# Side-chain changes at a nanobody interface with Cas2

A loop phenylalanine, set between an asparagine and a serine, is the most distinctive residue of the site examined here on the bacterial CRISPR-associated endoribonuclease Cas2. The binder was a nanobody (VHH) of 118 residues. All structures, and every gain, loss or absence of effect, were estimated by computation and not measured.

Target sequence: MMFVLVAYDISDTSRRNRVAKILSSCGERVNFSVFECEFKKAEIFRKLKRELKGAIRPKEDHVRYYPICRKCRNKISVQGYGGTTGHETVRFA

Starting nanobody: EVQLQESGGGLVQAGGSLRLSCAASGSISSNSIVGWYRQAPGKQREVVAVITPRGRLEYVDSVKGRFTISRDNAKNTVYLQMNSLKPEDTAVYYCNVIFLDGGPRYEWGKGTLVTVSS

Co-folded model of the target and the binder:
């Protein structure tokens, strides 16, 4: 099991939305520019990287992959761009 | 370990303004993602605004044109200027930093309450 934080910085809205859509199929969104992804096999991760490479313009767009330890993962679920679609995770006083 | 502390919350009339500050106890690297989140009573925490390492700004649609996120790396401080406040903006506001150097880490502030009266 591989845990990878994917951070992207893409100015073009269409390409940025495409990258977010691809990442949504394999990970949980942390914010507008970060997903935490989980892969059972390295080959699945390699396939994702190829798909993202095809969706970006390398001279303009940045996508970076950071291995992350299991206990370093984000524990707070964040609802998309202000919508509520998922689970309650953490309550704060 | 960097600690985050928000300030600037309070009670304000609809249409008013507040400026939130988030002071960090240490350096916030330029290779960090900074953001503001909010949690209304009985609701899940939602992202409000983010600054990417390259300085790109993202906002949730409901605050676009009214809120401005900014940072001052020399002061290790993140700001949220909130204008034209509405009762639905009432929430506890949290700042967050995702440090990407040296392995990803998430740091959260303790929150500051913003109450907007009608």

Residues were numbered sequentially along each chain, not by an antibody scheme. In the starting model, the nanobody's CDR2 loop met target Asp9, Asn31 and Phe32, while CDR3 lay against target Leu5, Glu36 and Tyr66. Framework residues covered parts of the target between Ile76 and Tyr81. Each candidate was compared with the reference, meaning the best design up to that point, and all changes were in the binder.

## The CDR2 and CDR3 contact surfaces

The Arg56→Ile/Pro104→Ile candidate was built from the starting design and was predicted to be the weaker binder. In CDR2, Arg56 had formed a salt bridge with target Asp9 and a hydrogen bond to the backbone of Ile10, although it also lay near the like charge of Arg16. In CDR3, Pro104 had rested on target Leu5 and Tyr66. An isoleucine side chain could supply neither of the arginine's polar interactions, but the candidate could not be placed reliably, and the effects of the two changes were not separable. The starting design remained the reference.

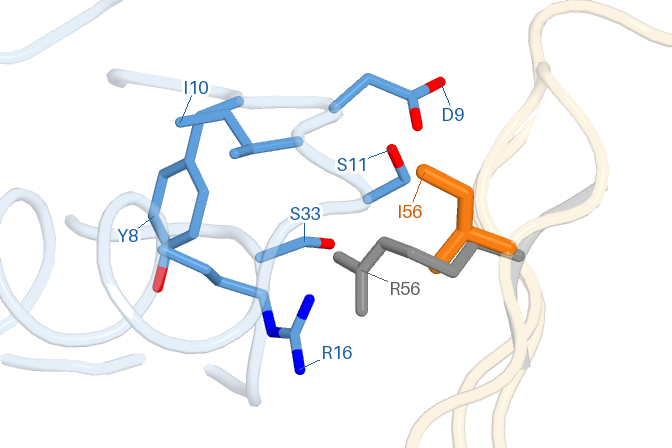
Arg56→Ile near target Asp9, Ile10 and Arg16, with the old side chain in gray, the new one in orange and target residues in blue. Only one of the repeated predictions is pictured each time, with dashes for its possible hydrogen bonds; the text goes by what most predictions agree on, which may be fewer bonds.

On the next prediction, Pro104→Val alone would make binding stronger. Valine kept the contacts with target Leu5 and Tyr66 and also reached Ile68, while binder Tyr106 lost its contact with target Val30. The branched, nonpolar side chain probably covered this hydrophobic patch more fully than the proline ring had. Val104 was carried forward.

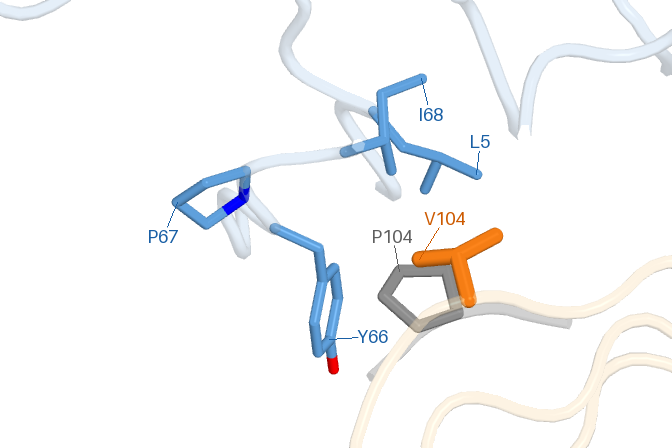
Pro104→Val beside target Leu5, Tyr66, Pro67 and Ile68.

Leu100→Phe/Tyr106→Thr in CDR3 produced much looser predicted binding than the reference. Leu100 had lain against target Tyr66, and Tyr106 had hydrogen-bonded to Glu36 while contacting Arg73 and Asn74. No dependable binding arrangement emerged for the candidate. Threonine may have been too short to reach Glu36, or phenylalanine too bulky for its place, and both changes were dropped.

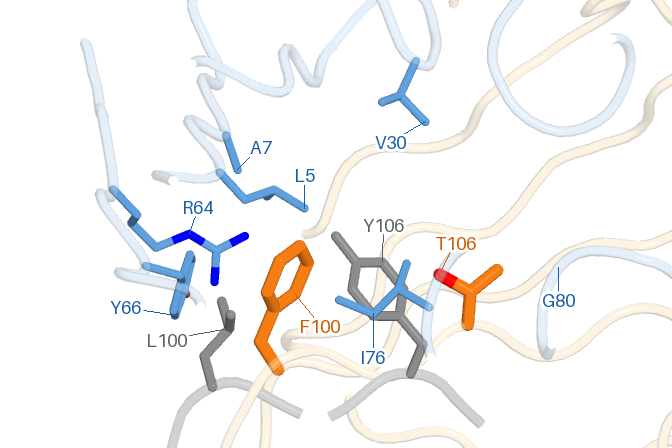
Leu100→Phe/Tyr106→Thr, with target residues including Leu5, Val30, Arg64 and Tyr66.

## CDR2 at target Asn31–Ser33 and Arg64

The Val50→Gln candidate's affinity was estimated to be higher than that of the reference. Val50 in CDR2 had simply rested against target Asn31 and Phe32. Glutamine preserved that packing and added hydrogen bonds to Asn31, Ser33 and the backbone of Phe32. Its amide can both donate and accept hydrogen bonds, which apparently suited the polar groups around the phenylalanine. Although binder Glu58 no longer packed against target Arg16, Gln50 joined the reference.

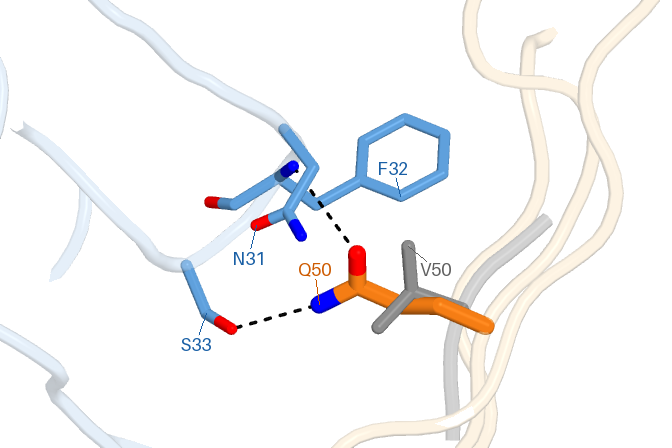
Val50→Gln against target Asn31, Phe32 and Ser33.

Given Pro53→Ile/Arg54→Asp, also in CDR2, binding was expected to improve. Pro53 had only grazed target Asp9, whereas isoleucine lay against Arg64 and Tyr66. Asp54 kept the backbone hydrogen bond to target Asp9 and the contact with His62, and it exchanged a hydrogen bond to the Glu60 backbone for one to His62 and a salt bridge with Arg64. The new packing and charge pairing plausibly outweighed the cost of placing an acid near Asp9, although neither change was tested alone.

Elsewhere, binder Asn31 gained a hydrogen bond to target Tyr66, and Leu100 reached target Leu5. Binder Glu58 lost its salt bridge with Arg16, and Val104 its contact with Tyr66. Both changes were carried forward.

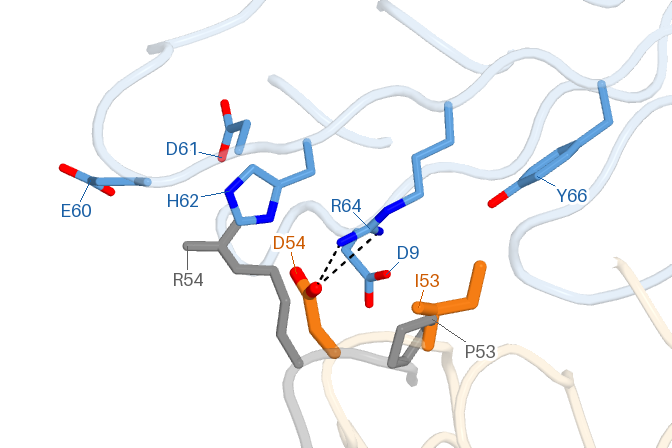
Pro53→Ile/Arg54→Asp among target Asp9, His62, Arg64 and Tyr66.

The Gln50→Val/Ile53→Pro candidate, built from this reference, was predicted to be by far the weaker binder. Valine still touched target Asn31 and Phe32 but made none of the glutamine's hydrogen bonds, and proline had no persistent contact in place of the packing on Arg64 and Tyr66. Several neighboring hydrogen bonds also disappeared, including that from binder Thr52 to target Asp9. The loss agreed with the earlier benefit of Gln50 and suggested a contribution from Ile53 as well. The reference was unchanged.

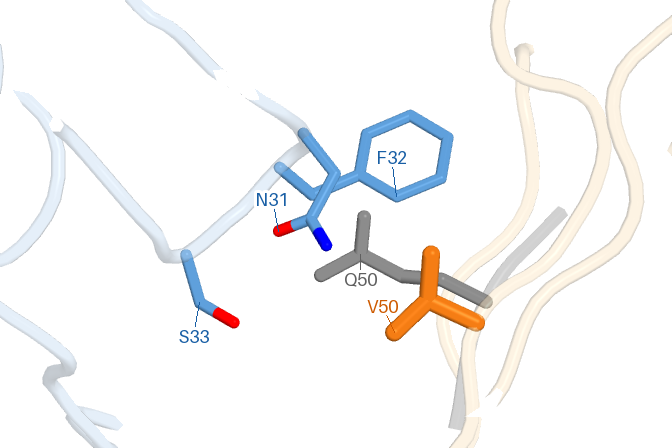
Gln50→Val beside target Asn31, Phe32 and Ser33.

## CDR3 along the target's strands

As modelled, Tyr106→His would make binding much weaker. In the reference, the tyrosine lay against target Val30, Glu36, Arg73 and Asn74 and hydrogen-bonded to Glu36. Histidine is also aromatic and able to form hydrogen bonds, but its smaller ring may have been unable to span this surface and reach the glutamate. Its contacts could not be assessed because the candidate's position on the target was uncertain. Tyr106 was retained.

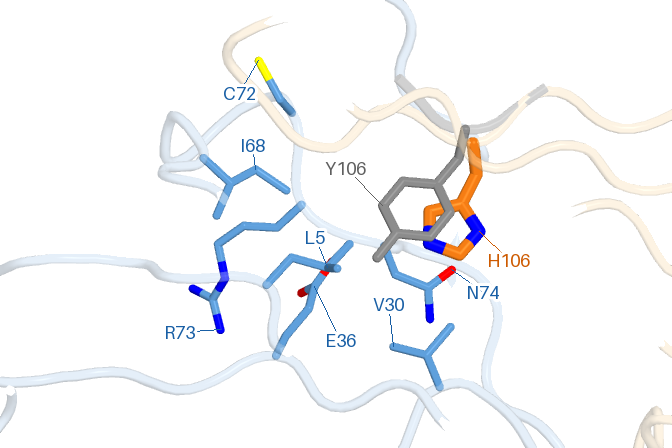
Tyr106→His laid onto the earlier design's pose, near target Val30, Glu36, Arg73 and Asn74.

Gly102→Arg in CDR3 produced predicted binding about equivalent to that of the reference. Neither residue made lasting contact with the target, so the added length and positive charge apparently found no partner. The change was not adopted.

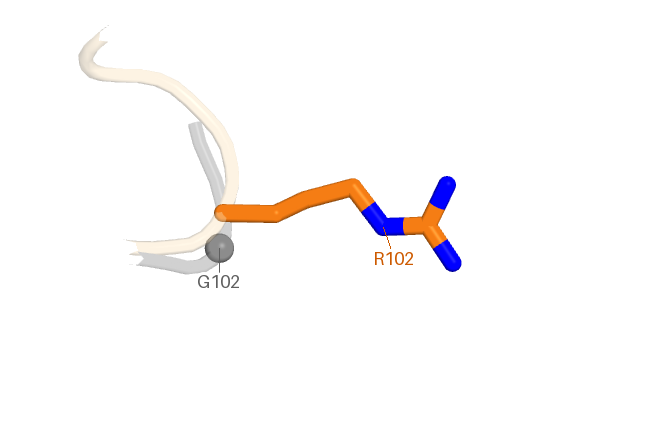
Gly102→Arg, with no target residue close enough to be drawn.

The Tyr106→Arg candidate's affinity was estimated to be far lower than that of the reference. Arginine could in principle have paired with target Glu36, but the modelling did not settle on a credible complex. A flexible, charged side chain was probably a poor substitute for the flat ring, and it may also have been repelled by target Arg73. The reference stood.

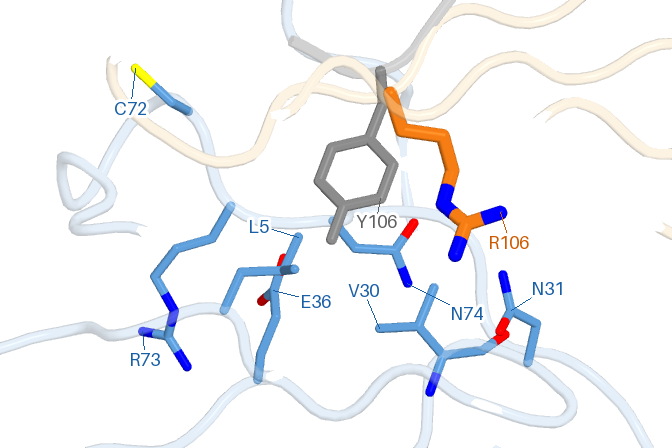
Tyr106→Arg superimposed on the earlier design's pose, with target Val30, Glu36, Arg73 and Asn74.

With Leu100→Ala, binding was expected to be greatly diminished. Leucine had bridged target Leu5 and Tyr66, both on strands, while alanine touched only Tyr66. Shortening the side chain presumably left part of this nonpolar surface uncovered, and the size of the effect marked position 100 as an important packing site. Leu100 was kept.

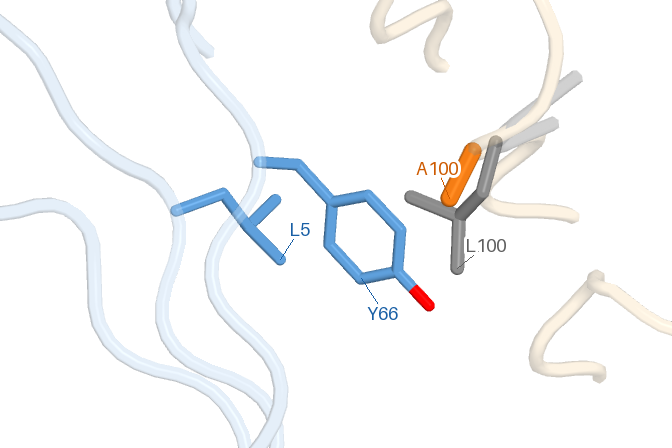
Leu100→Ala facing target Leu5 and Tyr66.

## CDR2 around target Asp9, and the CDR3 tip

The Gln50→Val/Asp54→Arg candidate was built from the same reference and was computed to be the weaker binder. Valine again lacked the hydrogen bonds to target Asn31, Phe32 and Ser33. Arg54 maintained the interactions with Asp9 and His62 and removed the like-charge pairing with Asp9, but gave up the salt bridge with Arg64. Binder Leu100 also lost contact with target Leu5, while Val104 regained Tyr66.

Since valine at position 50 had already compared unfavorably with glutamine, this result did not establish a separate benefit for Asp54. The decline was smaller than with Gln50→Val/Ile53→Pro, hinting that Ile53 mattered more than Asp54. Neither change was kept.

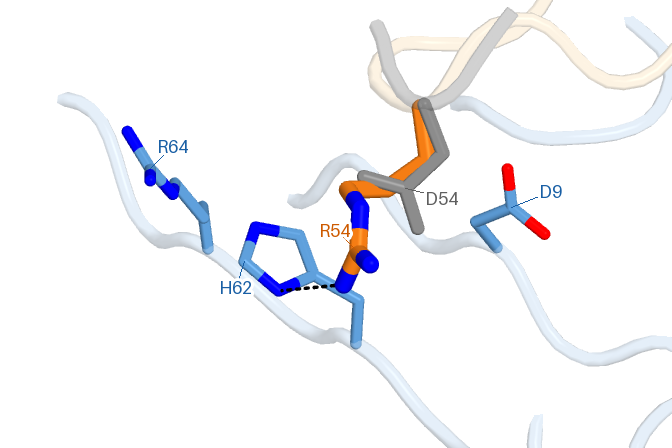
Asp54→Arg near target Asp9, His62 and Arg64.

According to the prediction, Gly103→Ile in CDR3 would make binding essentially no different. Glycine had no sustained target contact, and isoleucine only brushed Cys72, while neighboring Val104 lost its contact with target Leu5. The extra nonpolar bulk seemed to find little surface to cover, and the reference kept its glycine.

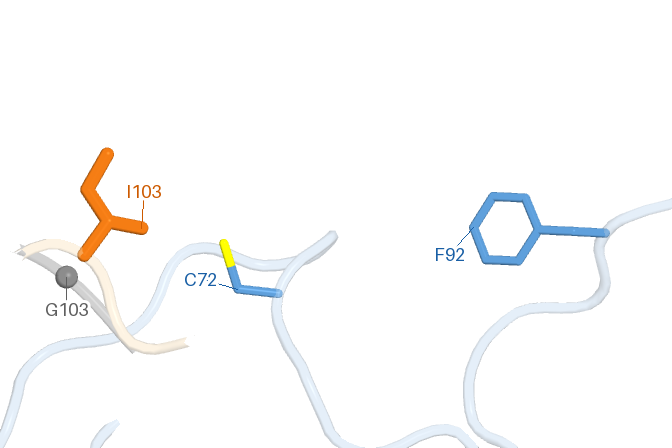
Gly103→Ile with target Cys72 and Phe92.

Tyr59→Val/Tyr106→Ser gave far looser predicted binding than the reference. Tyr59 in CDR2 had made only glancing contact with target Phe32, whereas Tyr106 had been closely engaged with Glu36 and its surroundings. The candidate had no trustworthy placement. Serine offered a hydroxyl without the ring or its reach, and the earlier single changes made position 106 the likelier cause, although an effect of Val59 could not be excluded. Both changes were discarded.

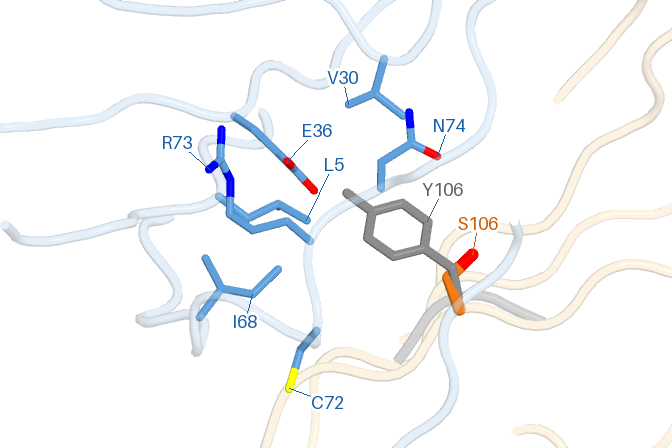
Tyr106→Ser overlaid on the earlier design's pose, near target Val30, Glu36, Arg73 and Asn74.

The affinity of the Ser29→Pro/Thr52→Ser candidate was estimated to be higher than that of the reference. Position 29 in CDR1 had no stable target contact before or after. In CDR2, Ser52 preserved the threonine's hydrogen bond to target Asp9 but no longer packed against it, and binder Asn31 lost its hydrogen bond to target Tyr66. These contacts did not explain the gain. Proline may have stiffened CDR1, or serine may have eased crowding, but the two were not tested separately. Both entered the reference.

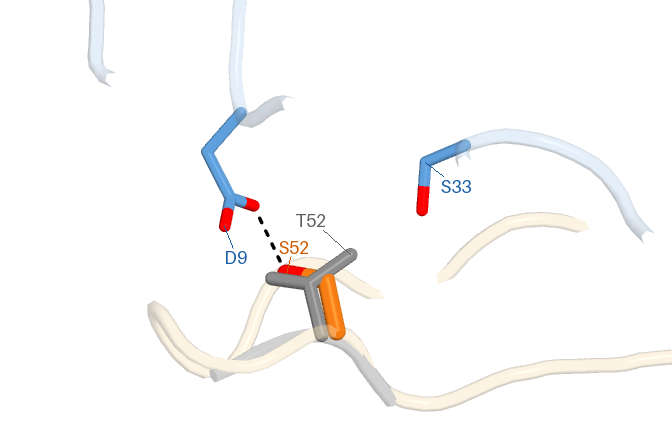
Thr52→Ser with target Asp9 and Ser33.

## CDR3 at target Glu36 and Ile68

Given Tyr106→Glu, the expectation was for sharply diminished binding. The tyrosine's hydrogen bond to target Glu36 and its packing on Val30, Arg73 and Asn74 had persisted in the reference, but the candidate could not be positioned with confidence. An acid next to Glu36 would be unfavorable. Since histidine and arginine had also fared poorly, however, loss of the tyrosine's shape and reach was the more general inference. Tyr106 stayed.

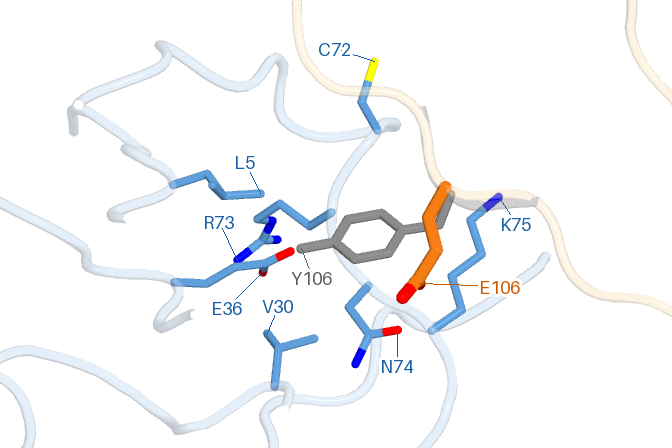
Tyr106→Glu laid onto the earlier design's pose, among target Val30, Glu36, Arg73 and Asn74.

The Val104→Ala candidate was built from the reference and was predicted to be the weaker binder. Valine had been touching target Leu5, Tyr66 and Ile68. Alanine kept Leu5 and Ile68 and gained a backbone-to-backbone hydrogen bond with Pro67, but lost Tyr66. Farther away, binder Ser52 and Asp54 lost their hydrogen bonds to target Asp9, although Arg56 formed a salt bridge with it. The smaller side chain probably filled the patch less well and may have shifted the nanobody's seating. Val104 was retained.

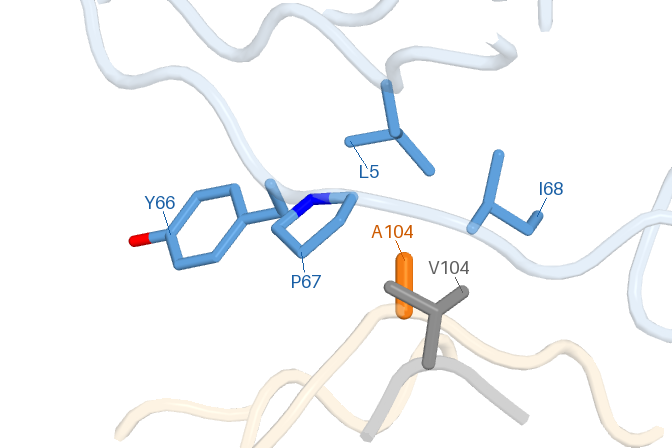
Val104→Ala beside target Leu5, Tyr66, Pro67 and Ile68.

## The assembled interface

The best design overall carried Ser29→Pro/Val50→Gln/Thr52→Ser/Pro53→Ile/Arg54→Asp/Pro104→Val. It was predicted to bind far better than the starting nanobody, and its interface was modelled with confidence.

Final nanobody: EVQLQESGGGLVQAGGSLRLSCAASGSIPSNSIVGWYRQAPGKQREVVAQISIDGRLEYVDSVKGRFTISRDNAKNTVYLQMNSLKPEDTAVYYCNVIFLDGGVRYEWGKGTLVTVSS

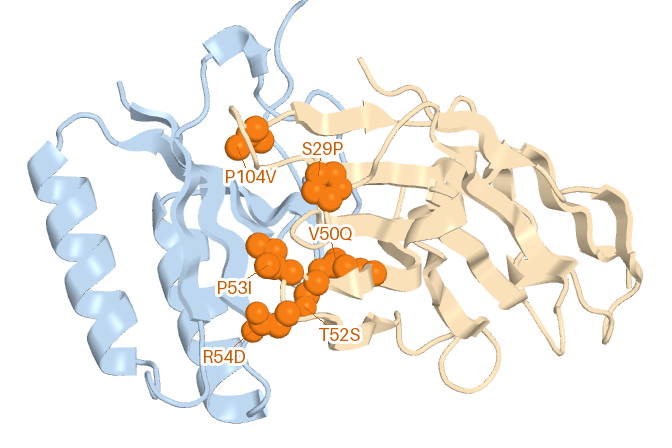
The final complex, with the target in pale blue, the binder in pale orange and side chains that differ from the start as orange spheres.

In CDR3, the predictions favored tyrosine at position 106, hydrogen-bonded to target Glu36 with its ring against Val30, Arg73 and Asn74. They also favored medium-sized aliphatic side chains over target Leu5, Tyr66 and Ile68, supplied by Leu100 and Val104. Binder framework residues Tyr37, Arg45, Val47 and Trp108 contacted the target throughout the comparison of start and final designs but were never varied.

In CDR2, the clearest predicted preference was for glutamine at position 50, whose amide engaged target Asn31, the Phe32 backbone and Ser33. Nonpolar Ile53 against target Arg64 and Tyr66, acidic Asp54 paired with Arg64, and the small Ser52 hydrogen-bonded to Asp9 were supported only as parts of paired changes, as was Pro29 in CDR1.

Added bulk at positions 102 and 103 brought no predicted benefit. The predictions argued against reducing position 100 or 104 to alanine, against giving up the amide at position 50, and especially against replacing Tyr106, for which every candidate tried was expected to bind far more weakly.